# Reading side-chain changes in a minibinder against YbgC

The target was the acyl-CoA thioesterase YbgC from Alphaproteobacteria: MHGFPIRVFYEDTDMAGIVYHANYLKFIERARSDWVKEQGLDQNAMREQDGIVFVVRRIEADYLMTAKYDDALEVRTTVRSMTGVRLIMGQEVVRGEEVVFRAEVTAVCVTRDGHPARLPAKLRQRVH

The starting design was a 63-residue minibinder: GPKRATVRLRFFHSAGDKENVLAEIVAHVPADQAPDHERHLTGYAHGKDPGFVVDAEITYHYN

Predicted complex (target, then binder):
């Protein structure tokens, strides 16, 4: 299980100090980028040398509780499944023991021209 | 009244090509928050690409 700390800053919130709904998507995006790096992948090298990038195909999310300014949050990321072309991740944003937001994220790789591509070999090897 | 809702957003390059869904967001939210969620998620999509055509749908779930 991968963990990524998030500190809620004022810019993440509305006037009442409540986290904007869309900012949870930004929090989990940062966590996924960190997870990719932890797998030994350099996303700049993927784009420049291999000509492929990750894109999110689908997010299914449950908005369970609100979060507010100065909350200490953690994004927890697990791999739910992986094929040669599709990576499905489960992500939770937690505050202590409380799950405030939960998502399932489907990611794929595409070429710079937008055509489907296989996931990097380094990731595919981990499934088996 | 309804307790929960599902907000579904689908993203396209153009209004004339809705067979090619680029991406989808499905958000399960408290029903009374659904219009706010739709608005904020649409704004998020347009922050990524102002040219995205966004098709949004809210489905309310009754007990």
């Amino acid at each position: 299980m991968h963990g990524f700390p998030i500190r809620v800053f004022y810019e993440d919130t509305d006037m009442a100090g409540i986290v904007y709904h869309a900012n949870y998507l930004k929090f989990i995006e940062r966590a996924r980028s960190d997870w990719v790096k932890e797998q030994g992948l350099d996303q700049n090298a993927m784009r420049e040398q291999d000509g492929i990038v990750f894109v999110v195909r689908r997010i299914e999310a449950d908005y369970l509780m609100t979060a507010k300014y100065d909350d200490a949050l953690e994004v927890r990321t697990t791999v739910r499944s992986m094929t040669g072309v599709r990576l499905i991740m489960g992500q939770e944003v937690v505050r202590g023991e409380e799950v405030v937001f939960r998502a399932e994220v489907t990611a794929v790789c595409v070429t710079r021209d937008g055509h489907p591509a296989r996931l990097p070999a380094k990731l595919r090897q981990r499934v088996h | 009244g309804p307790k929960r809702a599902t907000v579904r957003l689908r993203f396209f390059h153009s209004a004339g090509d809705k067979e090619n869904v680029l991406a989808e967001i499905v958000a399960h939210v408290p029903a009374d928050q659904a219009p706010d969620h739709e608005r904020h998620l649409t704004g998020y999509a347009h922050g990524k690409d102002p040219g995205f055509v966004v098709d949004a749908e809210i489905t309310y779930h009754y007990n």

The site had two parts. One was an exposed strand edge, target V56 to Y63, which paired with the binder's second strand through backbone hydrogen bonds from binder E24, V26 and H28. The other was a helical patch made of target H21, A22, L25, K26 and E29, with Y20 in the adjoining loop. The binder's helix covered this patch with H37, H40, L41 and Y44, while its K48 formed a salt bridge with target E29.

All structures and outcomes here are computed predictions, and real binding could differ. Each round was built on the running best and compared with it.

## Round 1: V21R

Binder V21, in the loop before the second strand, made a backbone hydrogen bond to target R57. With arginine there, predicted affinity was essentially unchanged, and the starting design remained the running best. The new residue only grazed R57, which suggests that the lost hydrogen bond had contributed little.

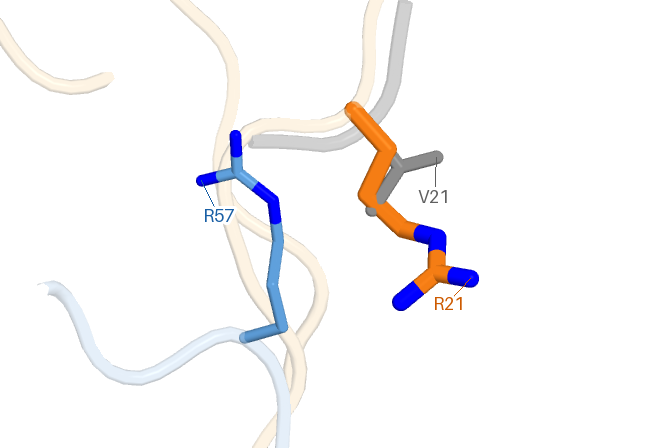
V21R beside target R57, with the old side chain in gray, the new one in orange and target residues in blue. The close-ups each come from a single predicted structure, whose polar contacts are dashed; some don't hold up in repeat predictions, and the text doesn't count them.

## Round 2: V26I

Binder V26 sat in the middle of the pairing strand, sharing backbone hydrogen bonds with target I59 and A61 and resting against E60. The mutation to isoleucine was computed to be favorable and gave a new running best.

I26 kept the same partners, and binder R8 no longer lay close to the like-charged target R58. Isoleucine retains the beta branching that suits a strand and adds a carbon, so fuller packing or reduced repulsion could explain the gain.

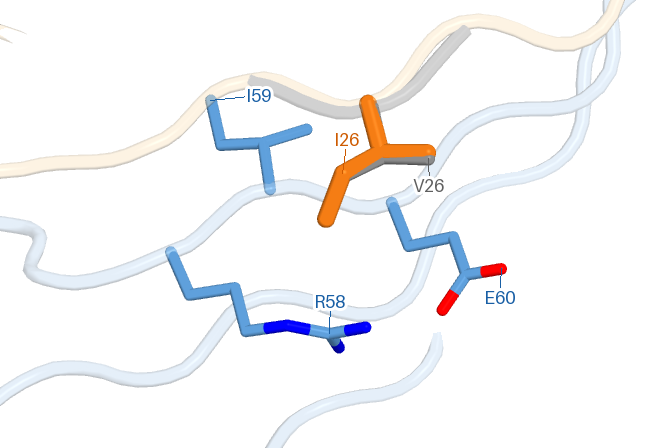
V26I with target R58, I59 and E60.

## Round 3: I26Y and A27Y

Two neighbors on the binder strand became tyrosines: I26, which paired with target I59 and A61 and touched E60, and A27, which lay against target Y63. Predicted affinity fell sharply, and neither mutation was kept.

The variant could not be placed on the target with confidence. Adjacent strand side chains point in opposite directions, so the rings may have crowded either face of the sheet. Their separate effects cannot be told apart here.

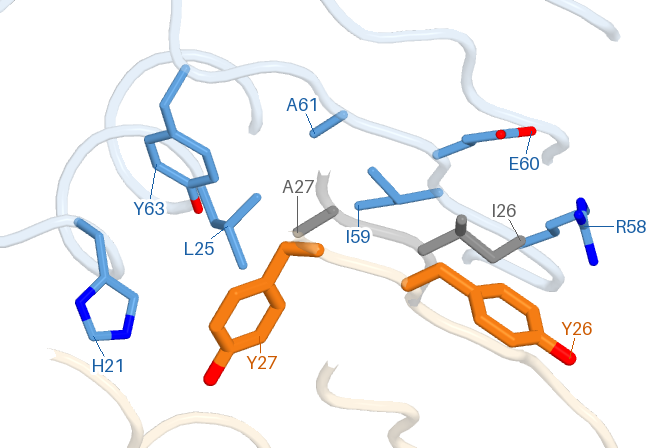
I26Y and A27Y with target H21, L25, R58 to A61 and Y63.

## Round 4: Y44H

On the binder helix, Y44 lay across target A22, L25 and K26. Histidine in its place was expected to hurt, so tyrosine stayed. H44 still reached A22 and K26 but lost L25, probably because the smaller, more polar ring covered that hydrophobic side chain less well.

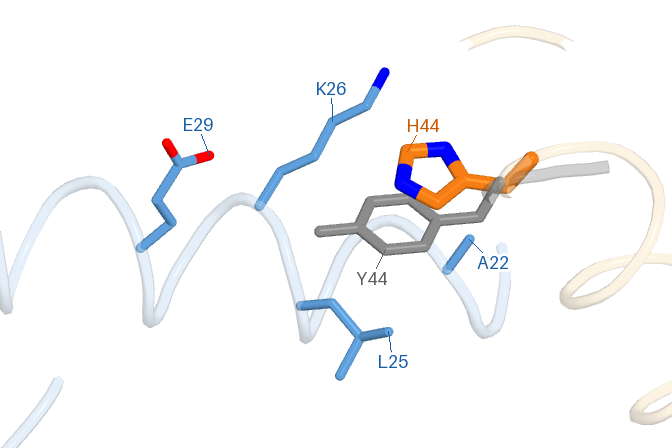
Y44H facing target A22, L25, K26 and E29.

## Round 5: E24Q

Binder E24 paired with the backbone of target R57 and I59 and formed a salt bridge with R58. Swapping it for glutamine was computed to be about neutral, and the running best stood.

Q24 preserved the backbone bonds without the salt bridge. The charge pair was apparently dispensable, as can happen when water competes for both partners.

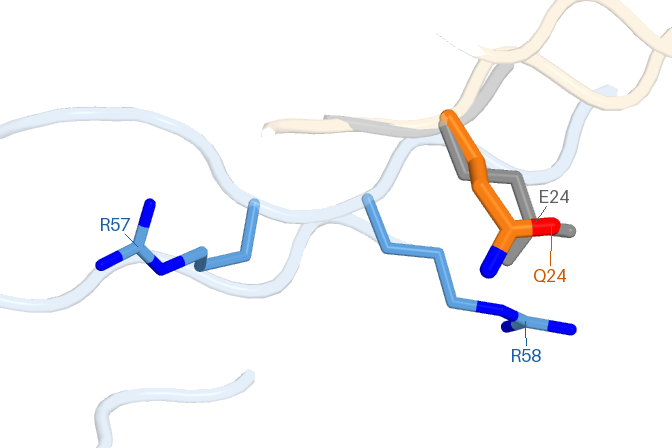
E24Q next to target R57 and R58.

## Round 6: Y44M

Methionine replaced binder Y44, the ring covering target A22, L25 and K26. Predicted affinity decreased, and the mutation was dropped.

M44 touched A22 and L25 but not K26, and binder H40 lost its packing against target H21. A flexible hydrophobic chain seemed a poor substitute for the broad face of tyrosine, even with the L25 contact intact.

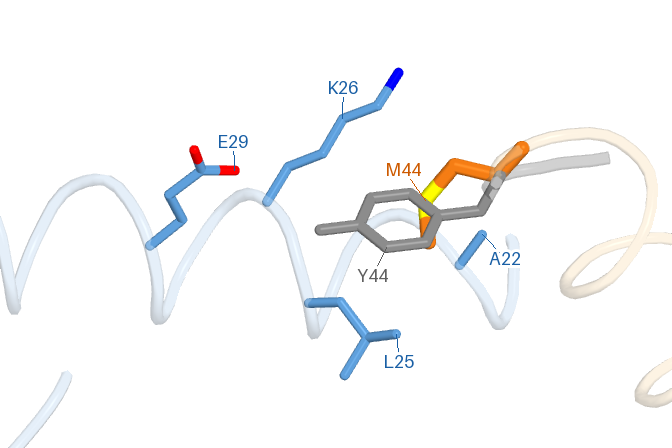
Y44M with target A22, L25, K26 and E29.

## Round 7: I25Y

Binder I25, on the pairing strand, made only glancing contact with target L25 and I59. Tyrosine here was computed to be unfavorable and was not carried forward.

Y25 did pack against both residues, and binder Y44 gained a hydrogen bond to target E29, but binder L41 lost contact with target A22. The ring may have shifted the helix at a cost that outweighed the added contacts.

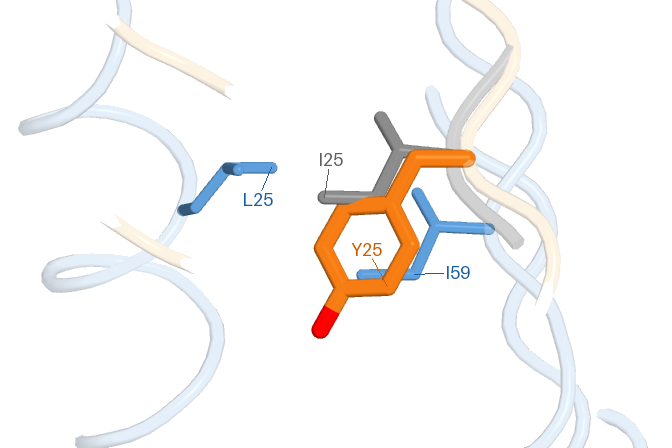
I25Y near target L25 and I59.

## Round 8: P30V

At the end of the binder's second strand, P30 brushed target Y63. Predicted affinity held about level with valine, and proline was retained. V30 had no persistent contact with the target, consistent with a position on the fringe of the interface.

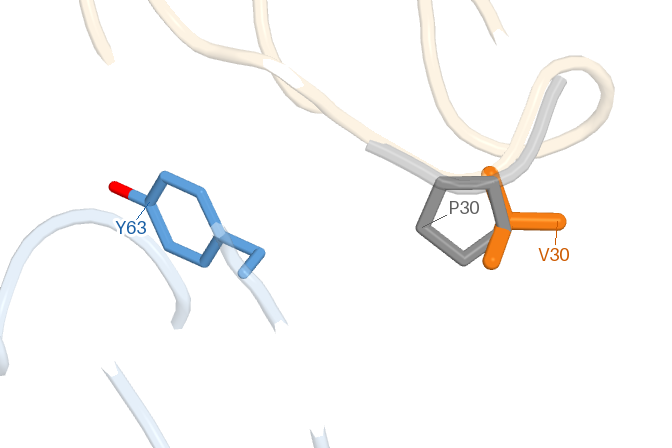
P30V beside target Y63.

## Round 9: Y44A

This mutation trimmed binder Y44 to a methyl group where it had met target A22, L25 and K26. Predicted affinity fell, leaving the running best in place.

A44 managed only a faint contact with A22. Histidine, methionine and alanine had each given up part of the patch, so tyrosine's advantage likely lay in spanning it.

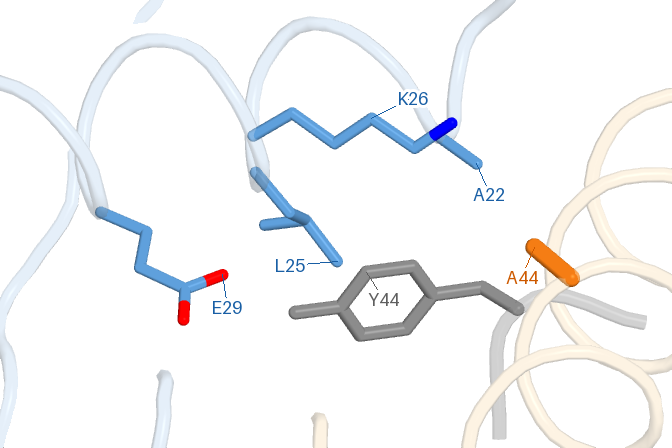
Y44A opposite target A22, L25, K26 and E29.

## Round 10: L41F

In the running best, L41 on the binder helix sat against target A22. Phenylalanine was computed to be strongly unfavorable, so leucine stayed.

No reliable binding arrangement emerged, leaving no new contacts to interpret. One plausible reading is that the rigid ring did not fit the space between the binder and target helices.

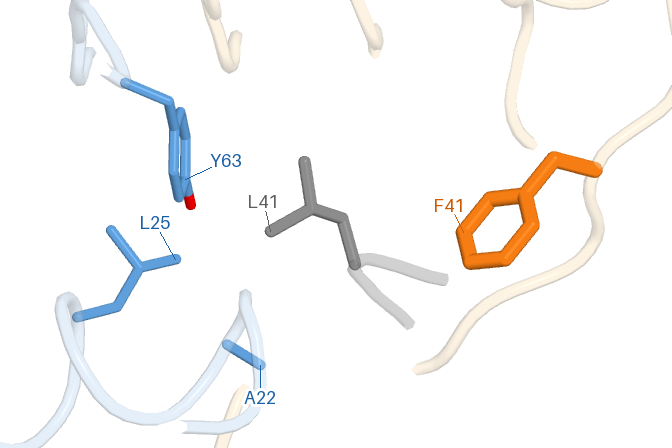
L41F laid onto the earlier design's pose, with target A22, L25 and Y63.

## Round 11: R4H

Binder R4, on the first strand, only just reached target Y63. The change to histidine was expected to hurt and was set aside.

H4 made no lasting target contact. Arginine's length may have mattered, although such a light contact does not explain the loss well.

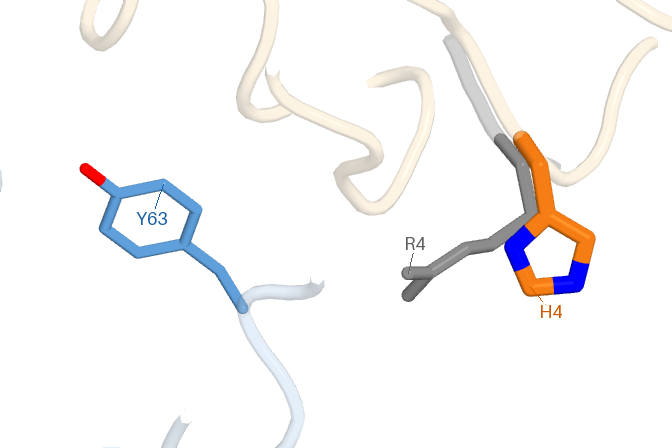
R4H with target Y63.

## Round 12: L22R

Binder L22, at the start of the pairing strand, lightly touched target R57. Arginine was expected to make little difference, and the running best did not change. R22 was just as marginally engaged with R57, perhaps keeping its charge too far away for repulsion to matter.

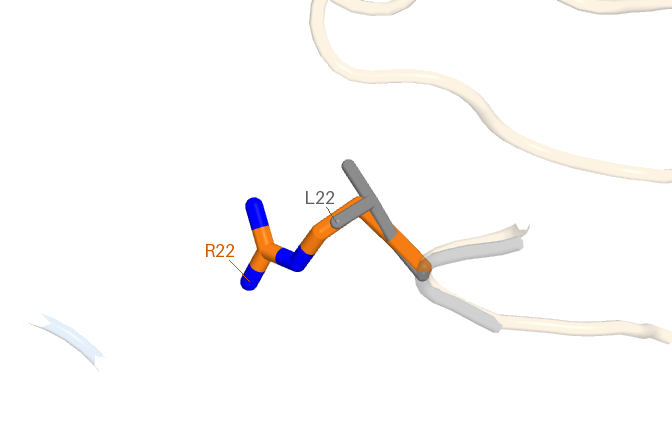
L22R, with no target residue close enough to be drawn.

## Round 13: L22A and E24Y

Binder L22, which skimmed target R57, became alanine. Binder E24, with its backbone bonds to target R57 and I59 and its salt bridge to R58, became tyrosine. Predicted affinity rose, and both mutations entered the running best.

A22 made a backbone hydrogen bond to target R57. Y24 kept the strand pairing and traded the salt bridge for packing against R57 and R58. Aromatic rings often lie well along arginine side chains, and a smaller residue at 22 may have let the backbone approach. Neither mutation was tested alone, so the credit belongs to the pair.

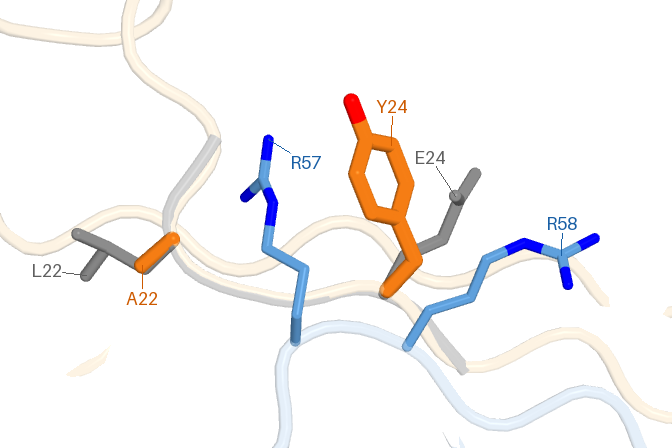
L22A and E24Y alongside target R57 and R58.

## Round 14: L41W

Binder L41, now touching both target A22 and L25, was changed to tryptophan. Predicted affinity decreased steeply, and the mutation was discarded.

W41 kept those contacts, and binder H40 gained a hydrogen bond to target Y20 and packing against target A22. However, binder Y44 lost its packing on target A22, L25 and K26. Taken with the phenylalanine result, this suggests that extra bulk at 41 keeps the helix from seating properly.

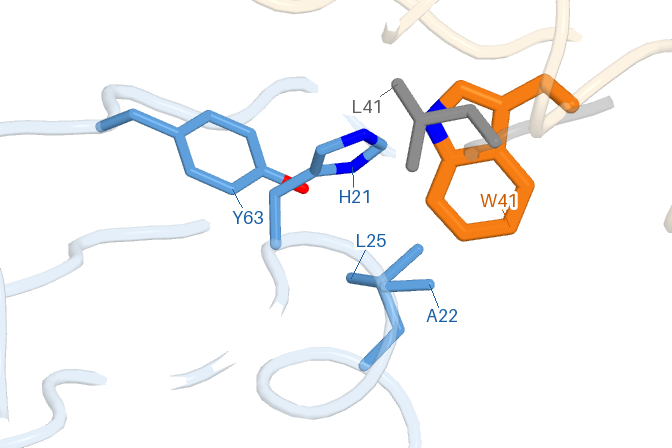
L41W among target H21, A22, L25 and Y63.

## Round 15: I26R

Binder I26 lay against target R58 and E60 while its backbone paired with I59 and A61. Arginine was expected to hurt badly, and isoleucine was kept.

The prediction gave no trustworthy pose. Although E60 offered an opposite charge, R58 could have repelled the arginine. Losing a compact, beta-branched residue may also have mattered, which would fit the tyrosine variant in round 3.

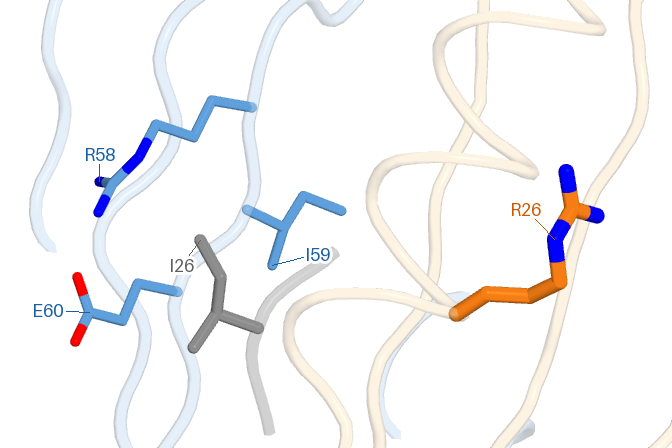
I26R laid onto the earlier design's pose, with target R58, I59 and E60.

## Round 16: H40Q

H40 on the binder helix rested against target Y20 and H21. With glutamine, predicted affinity increased, and this variant became the running best.

Q40 maintained that packing and added hydrogen bonds to the backbone of target H21 and A22, though binder Y44 lost its contact with target A22. Backbone NH groups at the start of a helix lack their usual partners, and glutamine's flexible amide probably reached them better than the histidine ring could.

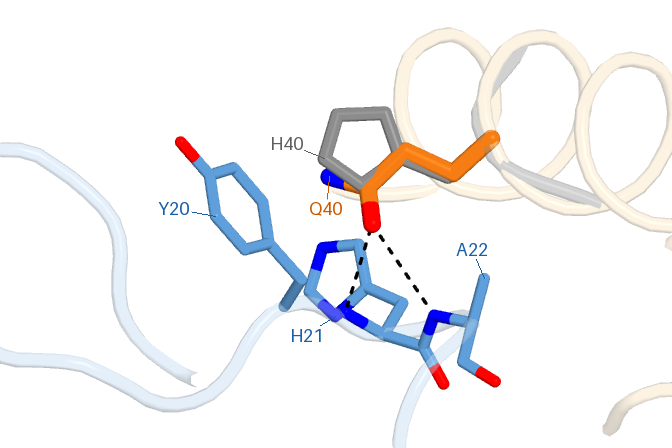
H40Q with target Y20, H21 and A22.

## Round 17: D32E

Binder D32, early in the helix, had no stable contact with the target. Lengthening it to glutamate was computed to be roughly neutral, so aspartate remained. E32 also stayed clear of the target and carried the same charge, which likely explains the flat result.

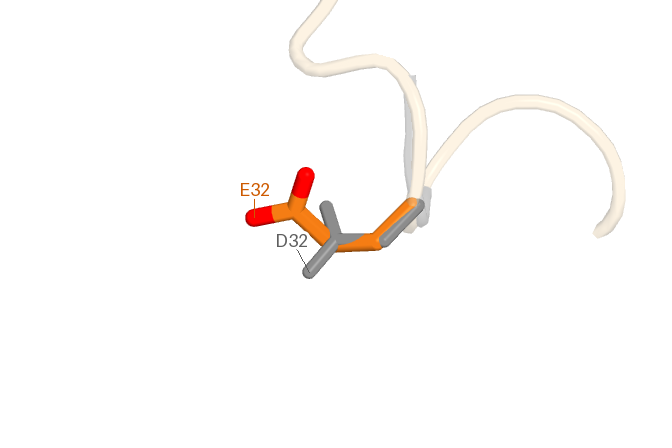
D32E, with no target residue near enough to show.

## Round 18: Y24R

Binder Y24 paired with the backbone of target R57 and I59 and leaned on R58. Predicted affinity hardly moved with arginine, and the running best kept tyrosine.

R24 held the backbone bonds but lost the R58 packing. As in round 5, the backbone seemed to matter more than the side chain here, a further reason not to credit tyrosine alone for round 13.

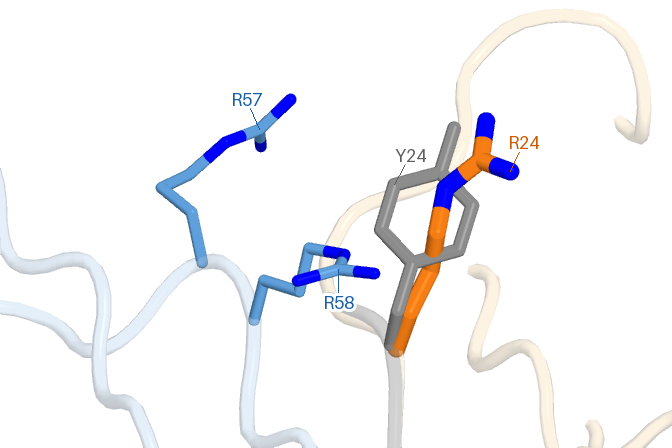
Y24R beside target R57 and R58.

## Round 19: A23L

Binder A23, on the pairing strand, was in only slight contact with target V56 and R57. Leucine was expected to help and was carried forward. L23 packed against V56, so the longer side chain probably buried hydrophobic surface that alanine had left uncovered.

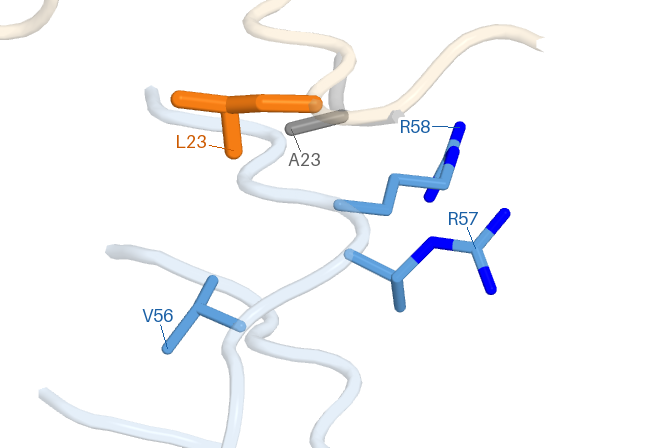
A23L with target V56, R57 and R58.

## The overall best design

The best design came from round 19 and carried L22A, A23L, E24Y, V26I and H40Q: GPKRATVRLRFFHSAGDKENVALYIIAHVPADQAPDHERQLTGYAHGKDPGFVVDAEITYHYN

Its predicted affinity was far higher than that of the start, and its interface was modelled with confidence. Among the unchanged binder residues, R4 hydrogen-bonded to the backbone of target Y63, D36 and H37 to target H21, and Y44 to target E29.

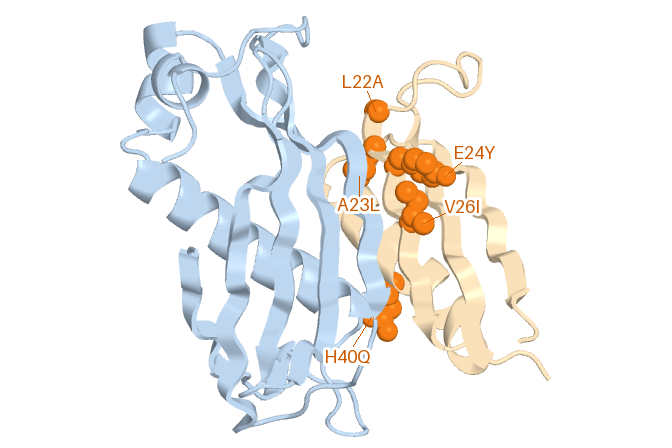
The final complex, with the target in pale blue, the binder in pale orange and side chains that differ from the start as orange spheres.

## What this target wants from a binder

The predictions favor a strand that pairs with target R57, I59, A61 and Y63 through the backbone of binder positions 24, 26 and 28. They prefer isoleucine at 26 and a hydrophobic side chain at 23 long enough to meet target V56. Position 24 tolerates varied side chains and needs no salt bridge. Binder A27 and V29 lie against target Y63, though neither was varied alone.

On the binder helix, they favor glutamine at 40 to bond with the backbone of target H21 and A22, leucine at 41 against L25, and tyrosine at 44 across L25 and K26. The salt bridge from binder K48 to target E29 was present in the start and the best design, but was never tested.

The predictions argue against aromatic bulk at binder 25 or 41, tyrosines at 26 and 27 together, arginine at 26, histidine at 4 and smaller side chains at 44. New contacts did not compensate when a bulky residue also disturbed the packing of L41 or Y44.